How does a small protein grip a surface that mixes charge with grease? On this target, a nuclear transport factor 2 family protein from the Bacteroidota/Chlorobiota group, the site is rich in acidic side chains, but arginines, small nonpolar residues and aromatic rings lie among them. All structures and binding outcomes here are a model's predictions, not laboratory measurements.

The target sequence: MWLLAGLLVALSAAGIRSADSSESFSDVREMNAVKDLVKQSYLHGAFNELNPDAMATGFHEDFAIFSAKGSELSRYEIADWVAGVRKRKADPEFDPEKNKWSYEFANVDVTEDAAQVKVQLSRDGKLIYTDYLSLLKFEDEGWRIVAKVYHRH

The starting design, a 90-residue minibinder: LIDENADLSDPEERKLALRELRAAARKIDRKLALRAKKGKPKDPEAEQQLAEQLRQAVEANDIEALMRLVKIYEEKFADPDSKNAAEHYH

In silico complex, binder last:
């Protein structure tokens, strides 16, 4: 039983390899949890569905998008973003079949209770955004997205 | 701000409304603090009082107070041109 558990963790001859410093089974579980959160709350929820309920499952209530405006740091609050999402959803010309984005996770990096995700979003076969999402694992709520910076191509 | 069609007697809709009102209140608190720091408050005493009332309402999760206080900010203190559209910040 214990040797099989050791094989699941590191697949090594010695117990030393079960403490692999680069990546463990717990790290893979956390990477997948972070990917799933971003997928459900951001990529499907915010981008494709324009759905504040879905966004609330993954975005911290103090989340902001940060931009450089000349030499100044600009903070775009989640309250303003959600209001804009609701306005777009209510637009009579909004068509969910025409509002489809594709995405690729370029990097998902997790250290304990902190993570960074790089995701690239495309529409009509063209790369439009490269996003960097920062996440923290909260004691009572789990992973939450707390910040975004990005480039528009 | 919040979904105008929200049914606040429904527990799940009430929870989402509270979250959105808390986020709005924290945004307002940050804006008022920035005005005070830069020496540009419209009414320093009234703005300080509003900020304290917002903090108390957030701590208490008081939806009715939050709705009232956010509305007061929007009507009396908000800059008319500060709202950004979602299409600028995807």
């Amino acid at each position: 039983m214990w040797l099989l558990a050791g094989l699941l963790v590191a697949l090594s001859a010695a117990g030393i390899r079960s403490a692999d410093s680069s990546e463990s089974f717990s790290d893979v579980r956390e990477m997948n949890a972070v990917k799933d959160l971003v997928k459900q709350s951001y990529l499907h929820g915010a981008f494709n569905e324009l759905n504040p309920d879905a966004m609330a499952t993954g975005f911290h209530e103090d989340f902001a998008i940060f931009s450089a405006k000349g030499s100044e740091l600009s903070r775009y609050e989640i309250a303003d973003w959600v209001a804009g999402v609701r306005k777009r959803k209510a637009d009579p010309e909004f068509d969910p079949e025409k509002n489809k984005w594709s995405y690729e996770f370029a990097n998902v990096d997790v250290t304990e209770d902190a993570a960074q995700v790089k995701v690239q979003l495309s529409r009509d076969g063209k790369l439009i955004y490269t996003d960097y999402l920062s996440l923290l694992k909260f004691e009572d709520e789990g992973w939450r997205i707390v910040a975004k910076v990005y480039h528009r191509h | 701000l919040i979904d105008e069609n929200a049914d606040l007697s429904d527990p799940e809709e009430r929870k989402l409304a509270l979250r959105e009102l808390r986020a709005a209140a924290r945004k307002i608190d940050r804006k008022l603090a920035l005005r005070a720091k830069k020496g540009k408050p419209k009414d320093p005493e009234a703005e300080q009082q509003l900020a304290e009332q917002l903090r108390q309402a957030v701590e208490a999760n008081d939806i009715e107070a939050l709705m009232r206080l956010v509305k007061i900010y929007e009507e009396k203190f908000a800059d008319p041109d500060s709202k950004n559209a979602a299409e600028h910040y995807h």

The binder lays its first helix across the site, while its tail reaches the target's aromatic residues. Each step makes one mutation in the best design so far, the incumbent.

Problem: Binder E20, in the first helix, forms a salt bridge with target R86. What happens when E20K reverses its charge?

Solution: The modelled interaction gets much weaker, and the starting design stays. No reliable bound arrangement emerges, so the new contacts are unknown. Lysine probably turns the attraction to R86 into repulsion.

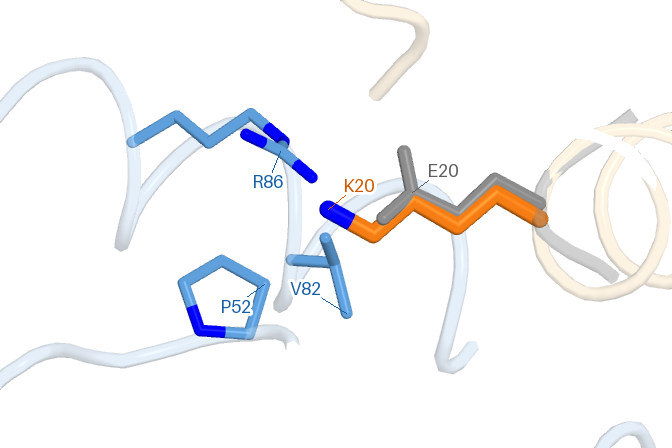
E20K laid onto the earlier design's pose, with the old side chain gray, the new one orange and target P52, V82 and R86 blue. Only one of the repeated predictions is pictured each time, with dashes for its possible hydrogen bonds; the text counts only contacts that most of the models share.

Problem: Further along the helix, binder K27 rests against target E77 and D80, pairing with the latter. How does K27R fare?

Solution: It is predicted to bind far more weakly and is dropped. The model cannot place the binder with confidence. The charge is unchanged, so arginine's larger, flat end may be hard to accommodate.

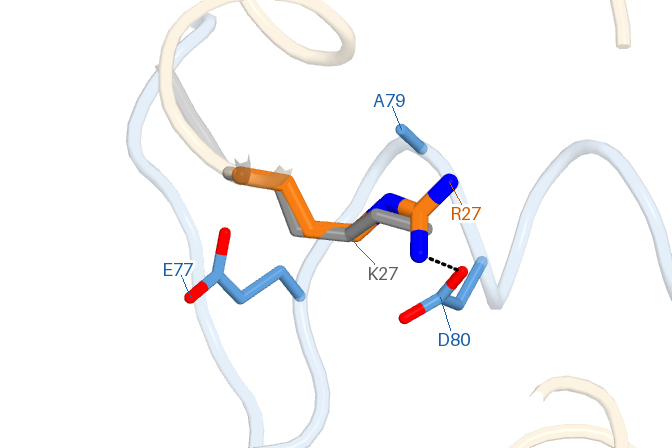
K27R with target E77, A79 and D80.

Problem: What does E20L do by putting a nonpolar side chain at binder position 20?

Solution: The modelled interaction gets much stronger, and this becomes the incumbent. Leucine gives up the bridge to target R86 and nestles against A56 and V82. Binder D3 also loses R86, while L1 picks up target A79 and R86, and R19 hydrogen-bonds to the target's T57 backbone. Covering a nonpolar patch seems worth more here than an exposed ion pair.

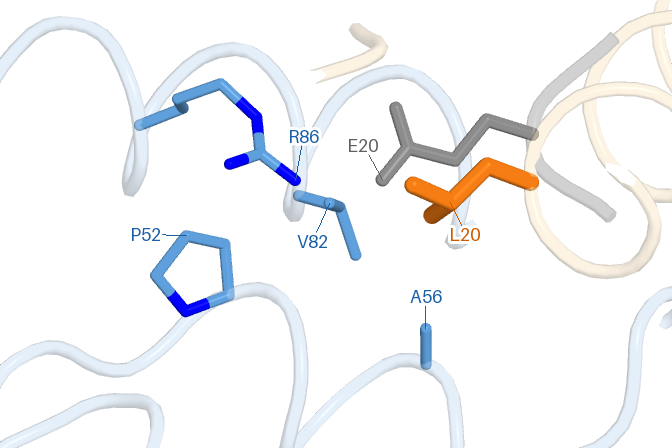
E20L with target P52, A56, V82 and R86.

Problem: Binder I2, in the opening loop, only grazes target R86. Does I2V make a difference?

Solution: Predicted binding is about the same, so the incumbent stays. Valine is just as peripheral. Binder D3 recovers its salt bridge with R86, to no evident benefit.

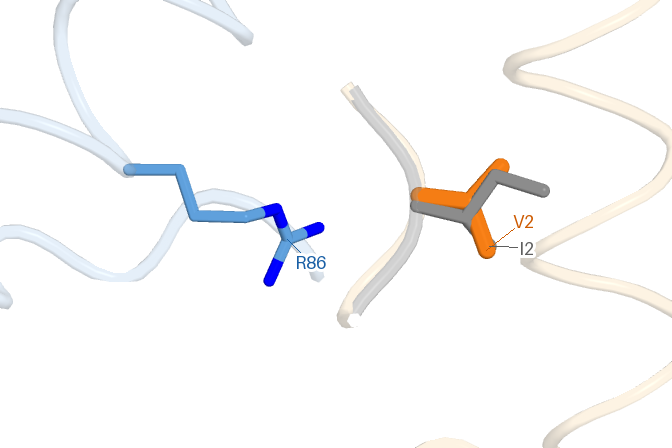
I2V with target R86.

Problem: Binder L16, in the first helix, lies against target D53. What follows from L16E?

Solution: This variant is predicted to bind much more weakly and is discarded. It has no dependable docked structure, but an acid beside D53 would plausibly repel it and be costly to shield from water.

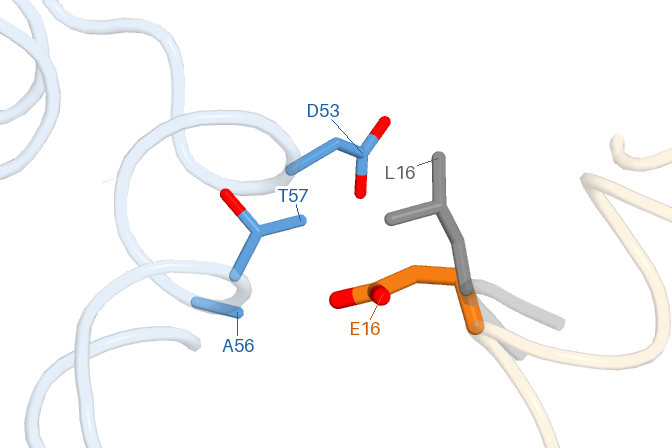
L16E with target D53, A56 and T57.

Problem: Binder R30, in the same helix, bridges target D62 and E77 while lying against R75. What is the effect of R30K?

Solution: The modelled interaction gets far weaker, and arginine stays. Lysine keeps both salt bridges but no longer sits snugly against D62 and R75. Binder R19 and H90 also lose hydrogen bonds. Charge alone appears insufficient: arginine's flat guanidinium group can stack against another arginine despite their like charges.

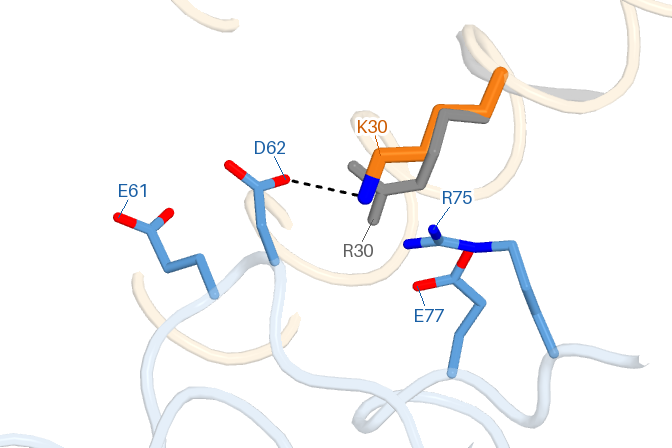
R30K with target E61, D62, R75 and E77.

Problem: In the tail, binder A85 just brushes target Y76. What comes of enlarging it with A85I?

Solution: Predicted binding hardly moves, and the mutation is left behind. Isoleucine does settle against the Y76 ring, so an added contact need not bring a gain.

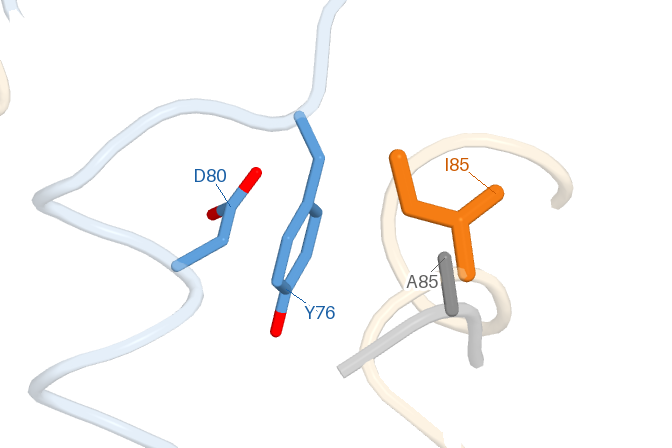
A85I with target Y76 and D80.

Problem: Binder R22, in the first helix, leans on target E61 and pairs with its charge. How does R22E change things?

Solution: The design is predicted to bind far more weakly, so the incumbent holds. Two acids now face each other, which is the likely cause. Binder R19 leaves the target's T57 backbone to pair with E61, but that does not make up the loss.

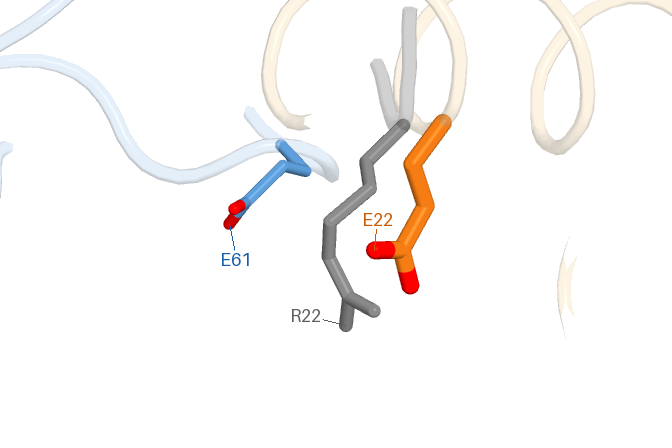
R22E with target E61.

Problem: Binder L20 covers target A56 and V82. What happens with the aromatic ring of L20F?

Solution: The modelled interaction gets much weaker, and leucine remains. Phenylalanine keeps both partners and also reaches target P52. Elsewhere, binder R26 gains a bridge to target E61, but R19 loses its bond to T57 and R30 its close fit against D62. The ring may be too bulky for the helix to sit as before.

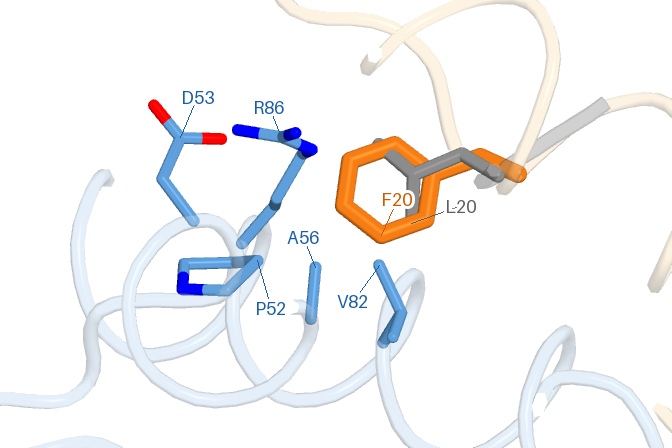
L20F with target P52, D53, A56, V82 and R86.

Problem: Binder K27 still pairs with target D80. What does trimming it with K27A do?

Solution: The binder is predicted to bind more tightly, and K27A joins E20L in the incumbent. Alanine still touches target E77, while binder K31 takes over the bridge to D80 and R26 gains one to E61. Together with the arginine result, this suggests a cramped position, where a small residue lets its neighbors handle the charges.

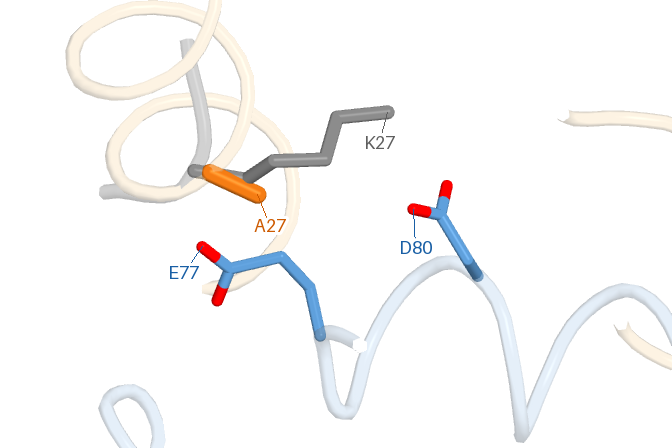
K27A with target E77 and D80.

Problem: Binder S82, in the fourth helix, has no lasting contact with the target. Does S82E matter?

Solution: The modelled interaction is essentially unchanged, and serine is kept. Glutamate finds no steady partner either.

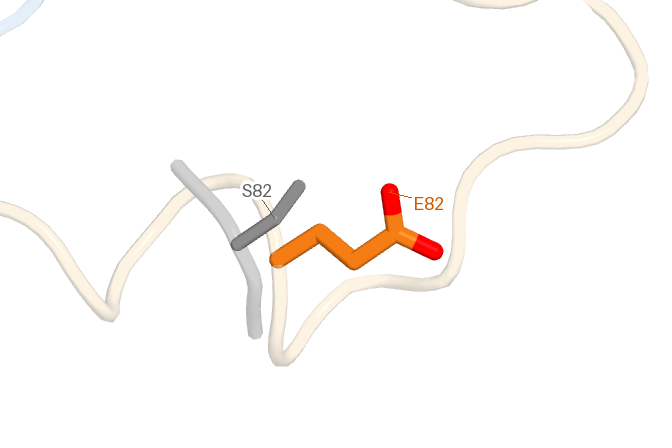
S82E, with no target residue near enough to draw.

Problem: How does R30Y, a flat but uncharged replacement, do at binder position 30?

Solution: Predicted binding is far weaker, and the incumbent stands. Tyrosine lies against target R75 but forfeits the bridges to D62 and E77, and binder R19 again lets go of target T57. Lysine offers charge and tyrosine a flat face, yet this position seems to need both.

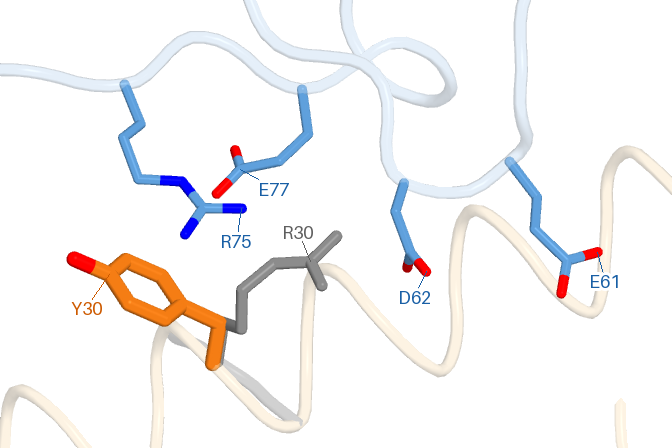
R30Y with target E61, D62, R75 and E77.

Problem: What if L16I moves the branch point of the binder side chain beside target D53?

Solution: The modelled interaction gets stronger, and the mutation is carried forward. Isoleucine rests on D53 as leucine does. Binder Y89 gains a backbone hydrogen bond to target W81, while R19 loses one to the A56 backbone. These contacts do not clearly explain the gain.

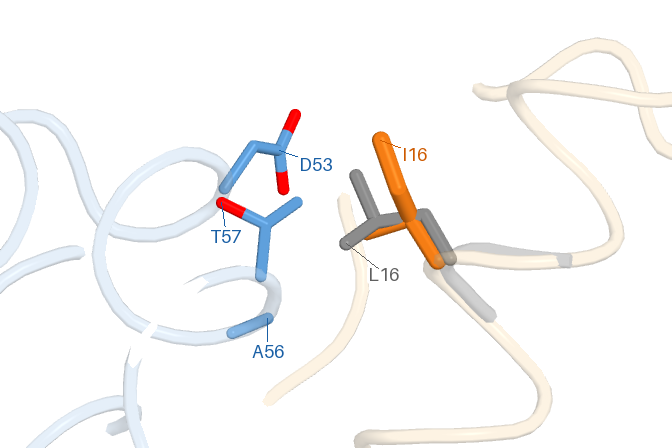
L16I with target D53, A56 and T57.

Problem: Binder R19, in the first helix, bonds to the target's T57 backbone and pairs with E141, close to the like charge of R144. What is the result of R19N?

Solution: It is predicted to bind about as tightly, so the incumbent is retained. Asparagine bonds to the target's A56 backbone instead, and binder Y89 gains contact with target Y150. Losing an attraction and a repulsion together may roughly cancel out.

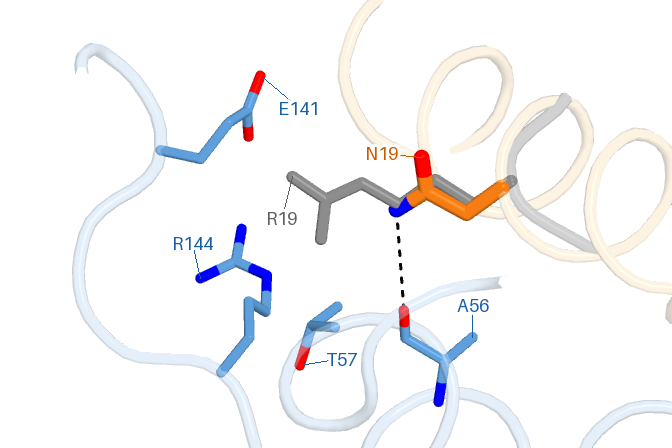
R19N with target A56, T57, E141 and R144.

Problem: Binder R35, also in the first helix, makes no persistent target contact. What about R35K?

Solution: The modelled interaction stays level, and the mutation is not adopted. Lysine likewise stays out of the interface.

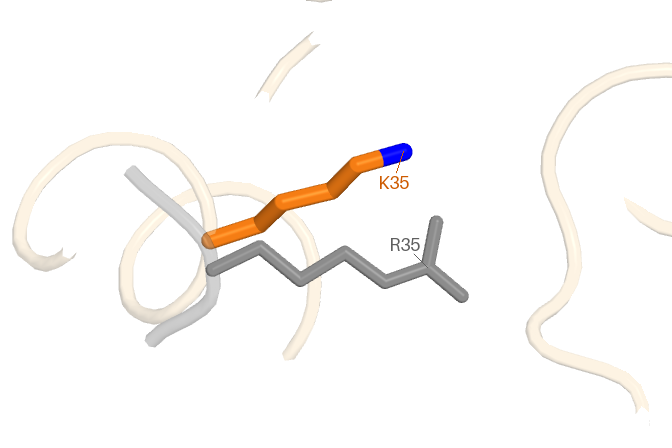
R35K, with no target residue within drawing range.

The best design overall is L16I/E20L/K27A. It has a confidently modelled interface and is predicted to bind far more tightly than the start.

Its sequence: LIDENADLSDPEERKIALRLLRAAARAIDRKLALRAKKGKPKDPEAEQQLAEQLRQAVEANDIEALMRLVKIYEEKFADPDSKNAAEHYH

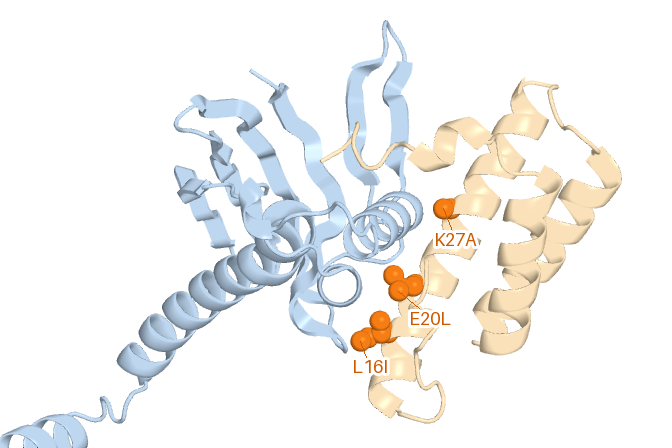
The final complex, with the target pale blue, the binder pale orange and side chains that differ from the start as orange spheres.

What does this target want? The predictions favor a helix with well-sized nonpolar side chains: isoleucine at binder position 16 against target D53, leucine at 20 over A56 and V82, and alanine at 27 beside E77. They also favor positive charge facing the target's acids, with binder R22 at E61 and R30 spanning D62 and E77 while lying on R75. Binder R26 and K31 add salt bridges, and Y89 and H90 hold the tail among the target's aromatics, though these four are untested by mutation.

The predictions argue against an acid at binder position 16 or 22, lysine or phenylalanine at 20, arginine at 27, and lysine or tyrosine at 30. The swaps tried at 2, 19, 35, 82 and 85 make little difference. At the central positions, side-chain shape appears to matter as much as charge.